# Side-chain replacements in a minibinder against a bacterial VOC domain-containing protein

Target, a bacterial VOC domain-containing protein: MPHHSRLSTLVLDCHVDDLQPALEFWSAALGKPVATPDEDGDGRYGVLATDEDEPIILLQKVEHESRVHLDIESDDIDAEADRLERLGARKVAFVKRWWVMEAPTGHRFCVVRPQRERFGSHLNRWD

Starting minibinder, 91 residues: SKFEEEEAIMRRESRKLFRKIIRRMRKKGIEVTEEALKKFAKLFAEFFRMFYFSYLKDIPTVEAANLSEEEYMEKIEERLTRMAENFFRSQ

Computed backbone of the complex, before any changes:
């Protein structure tokens, strides 16, 4: 059965004491308003508002050095994880409802079910 | 299909939790107007879906792997309850 995938989320891991200035910077730099509902401002993450056909842009507070990682979404995460394994990735674990993978470049990423109600119109199709 | 079945389960759990949280807000005396409820329902559905099918954003994926399913769903409920309180108090 064919399945589909796309880039889901670009995650900015921020090694910071306070995420709020990082959210303000990246919101201004990218021209995307903060979409996370208001909390007391002690959040460990924030989401920027992007269109349904764009990746989600997420910032999260981390204990390691700052970096960017990405997630892939698919309507069949098992088939997508198998496809990625054939390309040289390694299955690290299945957690709740998603795969944790490691690319041959050493990058960890997740294969997740669609993060938006609409899966979009610019999908990769794999037979 | 398996995809459609998993989507249906997620939507059922989302509606169940949504109703539970709104009842809790009203029982606490927090005003829940019809206008605010409509706005919040959309936000709730979007964030529930994201948390249900991926990791909670304030919990690292490795830590999420160590939680039981029940513990993970409790974290989702806790997070969305806090979001609801903040939302309705700001209306």
């Amino acid at each position: 059965m064919p399945h589909h995938s796309r880039l889901s989320t670009l995650v900015l891991d921020c090694h910071v004491d306070d995420l709020q200035p990082a959210l303000e910077f990246w919101s201004a730099a990218l021209g995307k308003p903060v979409a996370t509902p208001d909390e007391d401002g002690d959040g460990r993450y924030g989401v920027l508002a992007t269109d349904e056909d764009e990746p989600i842009i997420l910032l999260q507070k981390v204990e390691h050095e700052s970096r960017v990682h990405l997630d892939i979404e698919s309507d069949d995460i098992d088939a997508e994880a198998d496809r990625l394994e054939r390309l040289g990735a390694r299955k690290v674990a299945f957690v709740k409802r998603w795969w944790v993978m490691e690319a041959p470049t050493g990058h960890r990423f997740c294969v997740v079910r669609p993060q938006r109600e609409r899966f979009g119109s610019h999908l990769n199709r794999w037979d | 299909s398996k995809f459609e079945e998993e989507e249906a389960i997620m939507r059922r759990e989302s509606r169940k939790l949504f109703r539970k949280i709104i009842r809790r807000m009203r029982k606490k005396g927090i005003e829940v107007t019809e206008e605010a409820l409509k706005k919040f329902a959309k936000l709730f559905a979007e964030f529930f879906r994201m948390f249900y099918f991926s990791y909670l954003k304030d919990i690292p994926t490795v830590e999420a792997a160590n939680l039981s399913e029940e513990e993970y769903m409790e974290k989702i409920e806790e997070r969305l309850t806090r979001m609801a309180e903040n939302f309705f108090r700001s209306q």

The site on the target combined hydrophobic strand residues (Tyr45, Leu58, Val95, Trp98, Val112) with charged loops. One loop was acidic, around Glu39, while others presented Lys96, Arg97 and the stretch from Arg113 to Glu117. All structures and effects on binding described here were computed, not measured.

Each candidate was made from the best design so far, called the baseline, and compared with it.

## 1. F53V and E69K

The binder with F53V and E69K was predicted to be a far weaker hit than the starting baseline. Binder Phe53 had rested against target Arg113, and binder Glu69 had formed a salt bridge with target Arg97. Lysine might repel that arginine, but the candidate could not be placed reliably, and neither replacement was tested alone.

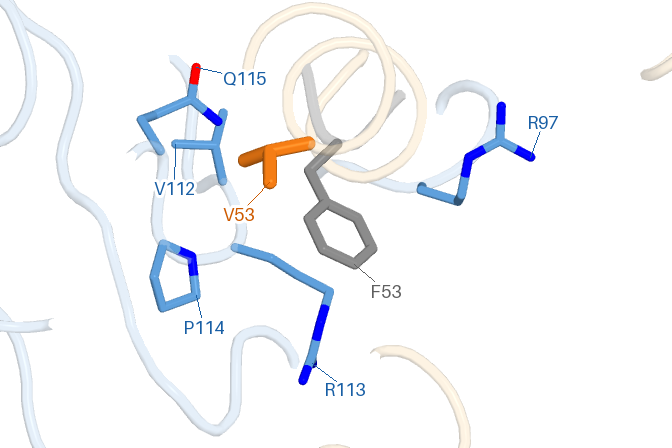
F53V, overlaid on the baseline pose near target Arg97 and Arg113, with the old side chain gray, the new one orange and target residues blue. Throughout, dashed lines are the polar contacts of just the one model drawn; the text goes by what most predictions agree on, which may be fewer bonds.

## 2. F3D

Given F3D, the binder was expected to bind far worse. Phe3, in binder helix 1, had lain against target Asp75, Arg113 and Pro114. No dependable pose emerged, but aspartate probably sacrificed nonpolar contact while bringing a like charge toward target Asp75.

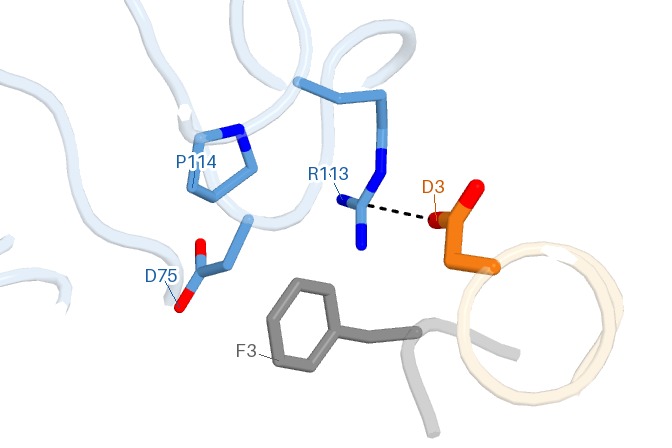
F3D beside target Asp75, Arg113 and Pro114.

## 3. K2H and R49H

K2H with R49H was predicted to disfavor complex formation strongly. Binder Lys2 had paired with target Asp78, while binder Arg49 had hydrogen-bonded to the backbone of target Pro114 and Arg116. Histidine, shorter and mostly neutral, plausibly filled neither role, although the new pose was uncertain.

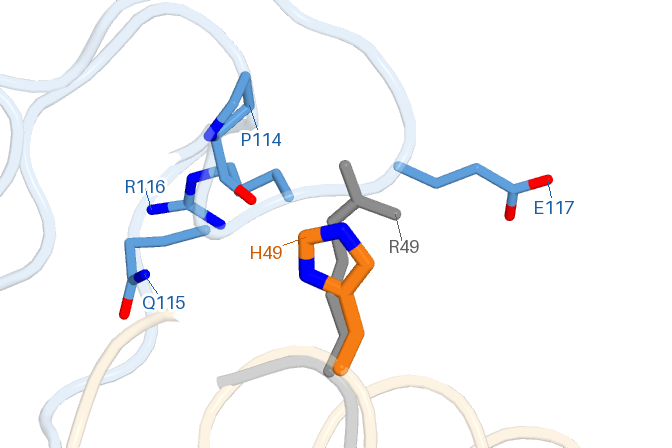
R49H, overlaid on the baseline pose beside target Pro114 to Glu117.

## 4. K2R and N86R

After K2R and N86R, the binder showed a large loss in predicted affinity. K2R preserved the charge facing target Asp78, whereas N86R replaced a hydrogen-bond partner of the target Asp38 backbone with a longer side chain. Without a trustworthy pose, the cause remained open.

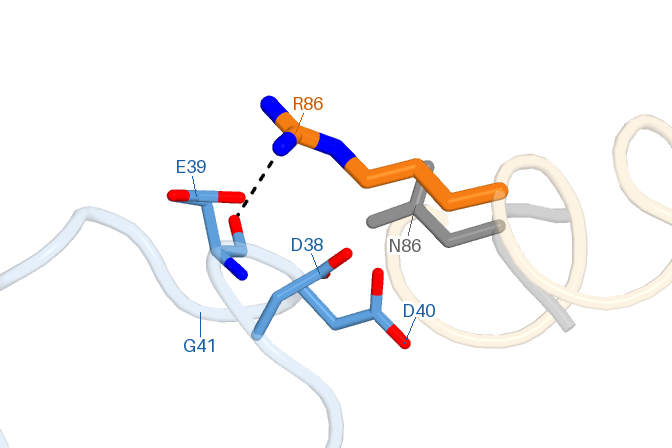
N86R beside target Asp38 to Gly41.

## 5. Y55G

Carrying Y55G, the modelled complex appeared far more stable than the baseline. Tyr55, in a binder loop, had hydrogen-bonded to target Asp71 and pressed against target Trp98 and Cys110; glycine merely grazed the tryptophan. Lost contacts do not explain a gain, but removing the ring may have relieved crowding or freed the loop. This candidate became the baseline.

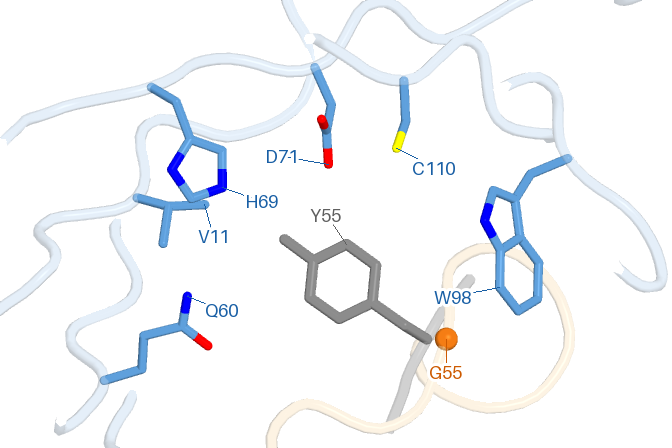
Y55G among target Asp71, Trp98 and Cys110.

## 6. Y52E and M73G

With Y52E and M73G, the binder was a far weaker predicted hit. At binder position 52, glutamate gained a salt bridge to target Arg97 but lost the backbone hydrogen bond to it. Binder Met73 had scarcely reached the target, yet glycine there could have destabilized helix 4. Either replacement might have been responsible.

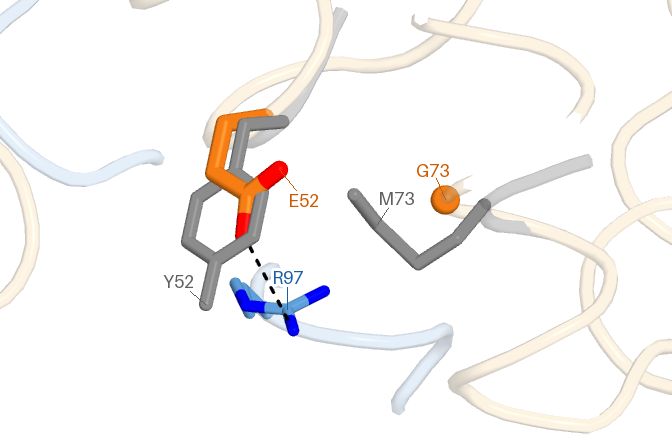
Y52E and M73G around target Arg97.

## 7. F47M and R49F

Given F47M and R49F, both in helix 2, the binder was expected to bind worse. Binder Phe47 had covered target Thr36, Tyr45 and Val47, whereas methionine reached only the tyrosine. Binder Phe49 still met target Gln115, but its ring could not donate arginine's hydrogen bonds.

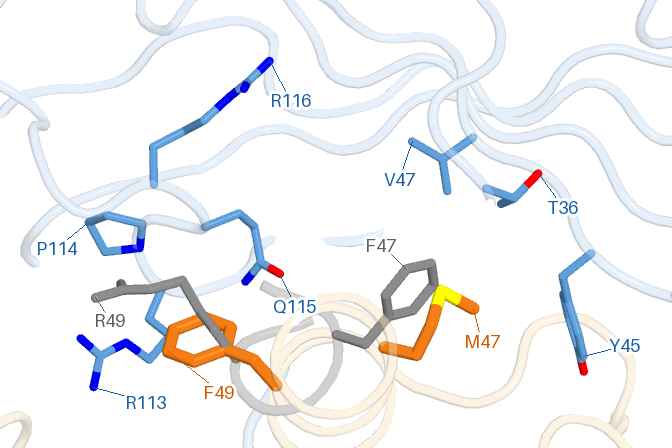
F47M and R49F with target Thr36, Tyr45, Val47 and Arg113 to Arg116.

## 8. F3M

F3M was predicted to leave complex formation about unchanged. Methionine kept the contacts with target Asp75 and Pro114, suggesting that nonpolar bulk mattered more here than aromaticity. The replacement was not carried forward.

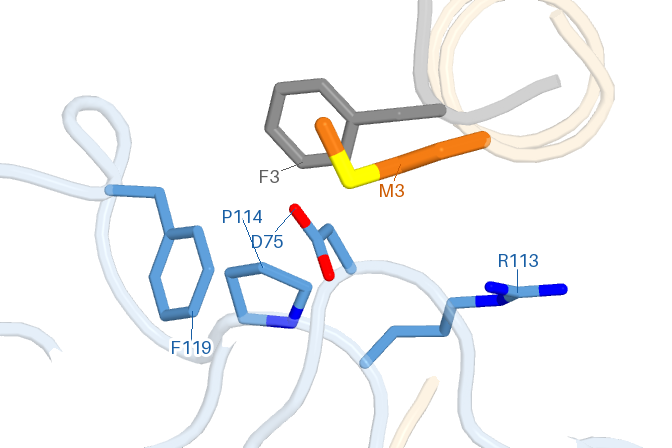
F3M near target Asp75 and Pro114.

## 9. R49E

After R49E, computed affinity fell sharply. Glutamate lost the hydrogen bonds to the target backbone and only brushed target Pro114 and Gln115. Backbone carbonyls need a donor, so a carboxylate was probably a poor partner for this loop.

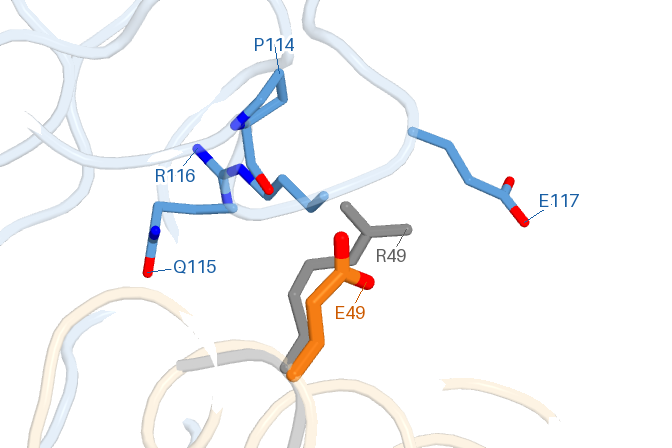
R49E facing target Pro114 to Glu117.

## 10. S14A and S54G

Carrying S14A and S54G, the modelled complex appeared about as stable as the baseline, which was retained. Binder position 14 made no lasting target contact in either form. Binder Ser54 had touched target Val112 and hydrogen-bonded to target Gln115; glycine only skimmed them, so those contacts seemed dispensable.

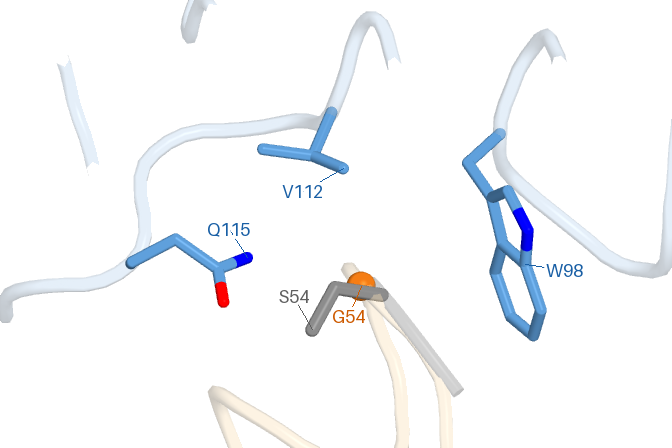
S54G near target Trp98, Val112 and Gln115.

## 11. F53S and A64I

The binder with F53S and A64I was a stronger predicted hit. Ile64, in binder helix 3, kept the backbone hydrogen bond to target Lys96 and added packing against target Val95, Lys96 and Trp98, a surface suited to a branched hydrophobe. Binder Ser53 largely gave up the ring's contacts with target Arg97 and Arg113, while binder Arg11 and Arg49 gained salt bridges to target Glu117. Both replacements entered the baseline, their separate shares unknown.

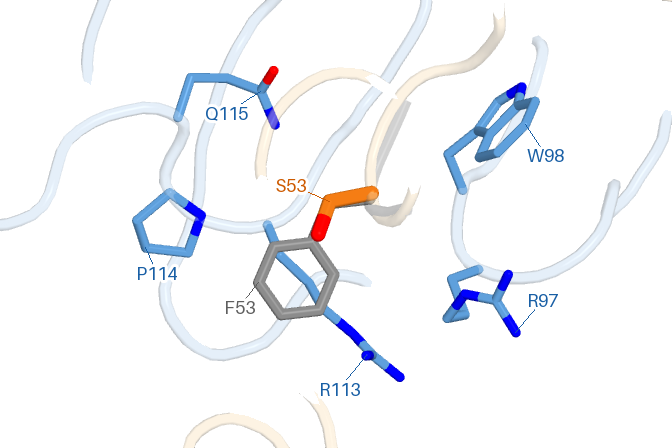
F53S near target Arg97, Trp98 and Arg113.

## 12. R49M

Given R49M, the binder was expected to bind far worse. Methionine still lay along target Gln115 and Arg116, but lost the hydrogen bond to target Pro114 and the salt bridge to target Glu117. A long side chain apparently did not suffice without arginine's charged tip.

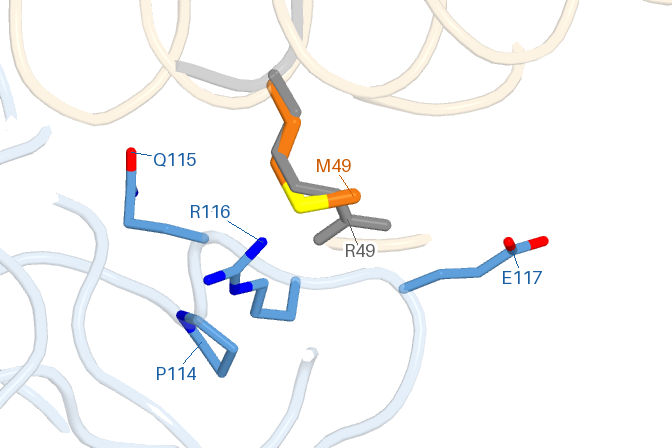
R49M alongside target Pro114 to Glu117.

## 13. K57L and M73Y

K57L with M73Y was predicted to disfavor complex formation. Lys57, in the binder loop, had leaned on target Leu58, whereas leucine only grazed target Gln60. Binder Tyr73 found no consistent partner. Lost loop packing was a possible cause, though it was not isolated.

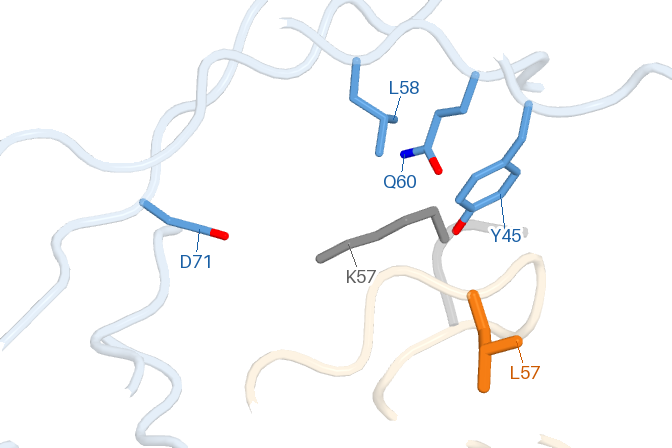
K57L among target Tyr45, Leu58, Gln60 and Asp71.

## 14. F3K and R49N

After F3K and R49N, the binder showed a large loss in predicted affinity. Binder Lys3 no longer reached target Pro114, and binder Asn49 made neither the hydrogen bond to the target backbone nor the salt bridge to target Glu117. Asparagine is a donor, but was perhaps too short.

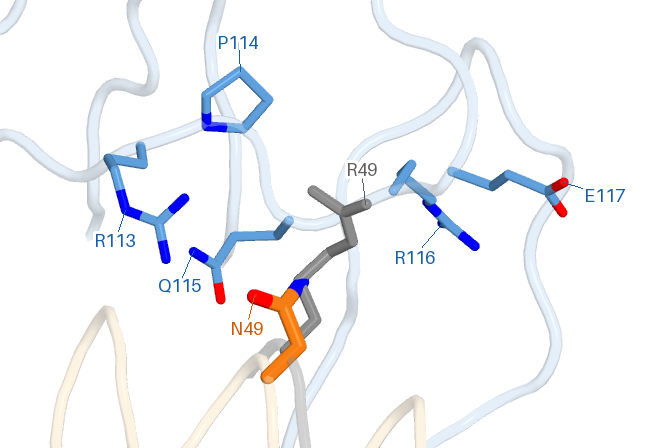
R49N beside target Arg113 to Glu117.

## 15. S54Q

Carrying S54Q, the modelled complex appeared less stable. Glutamine stayed against target Val112 and exchanged serine's hydrogen bond to target Gln115 for bonds to target Thr9 and Asp71. These contacts did not explain the decline; a larger residue may have crowded the loop.

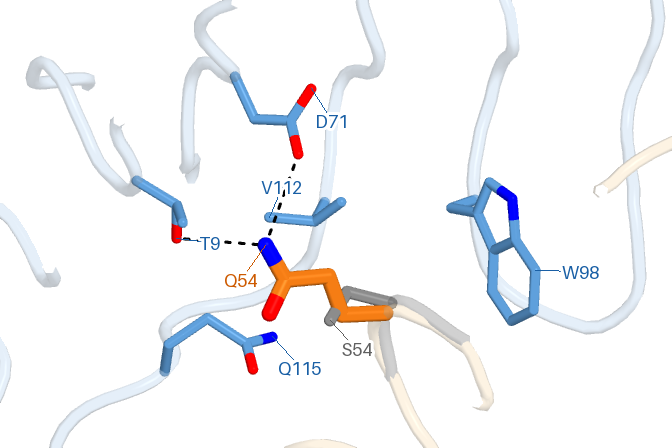
S54Q among target Thr9, Asp71, Val112 and Gln115.

## 16. F47R and D58G

With F47R and D58G, the binder was a stronger predicted hit. Binder Arg47 gave up contact with target Pro37 and Tyr45, stayed against target Val47 and formed a salt bridge with target Glu39. At binder position 58, a salt bridge to target Arg44 gave way to backbone hydrogen bonds with target Arg44 and Gln60. Charge matching, a closer-fitting loop or both could have helped, and the pair joined the baseline.

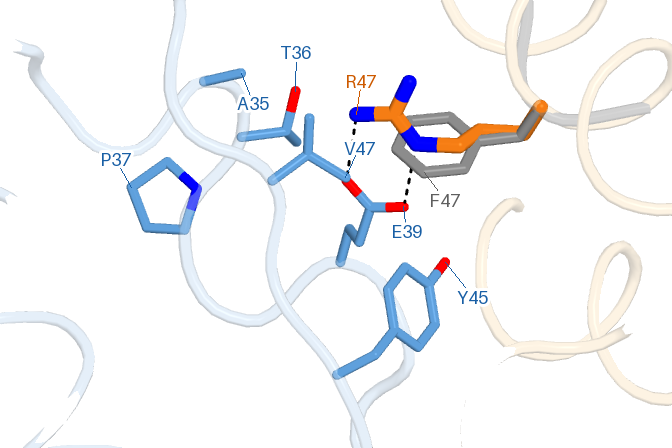
F47R near target Pro37, Glu39, Tyr45 and Val47.

## 17. F3M and S53F

Given F3M and S53F, the binder was expected to bind about as well as the baseline, and neither was kept. Binder Met3 preserved the contacts with target Asp75 and Pro114, and binder Phe53 again rested on target Arg97 and Arg113. Since F3M alone had been neutral, this hinted that A64I mattered more than F53S in candidate 11, although the baselines differed.

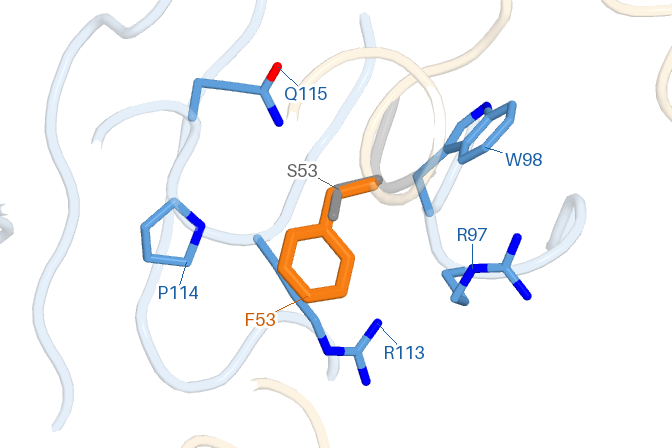
S53F near target Arg97, Trp98 and Arg113.

## The best design and what the target favored

Candidate 16 ranked highest, with far better predicted binding than the start. It carried F47R, F53S, Y55G, D58G and A64I.

Final sequence: SKFEEEEAIMRRESRKLFRKIIRRMRKKGIEVTEEALKKFAKLFAERFRMFYSSGLKGIPTVEIANLSEEEYMEKIEERLTRMAENFFRSQ

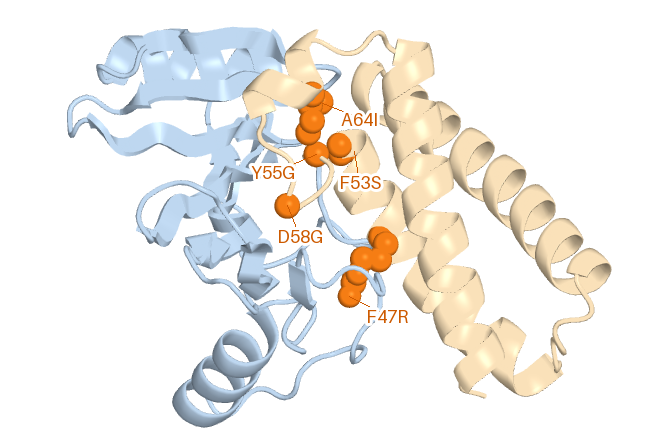
The final complex, with the target pale blue, the binder pale orange and side chains differing from the start as orange spheres.

The predictions most clearly favored arginine at binder position 49, reaching the target Pro114 backbone and Glu117; every candidate that replaced it fared worse. They also favored phenylalanine or methionine at binder position 3, against target Pro114, and small residues in the binder loop: serine or glycine at 54, and glycine at 55.

Paired replacements gave more tentative support to binder Ile64 against target Val95 and Trp98, binder Arg47 beside target Glu39, and binder Gly58, and to retaining binder Tyr52, Lys57 and Glu69. The predictions argued against charge at binder position 3, bulk at 54 or 55, and judging a replacement by its new polar contacts alone.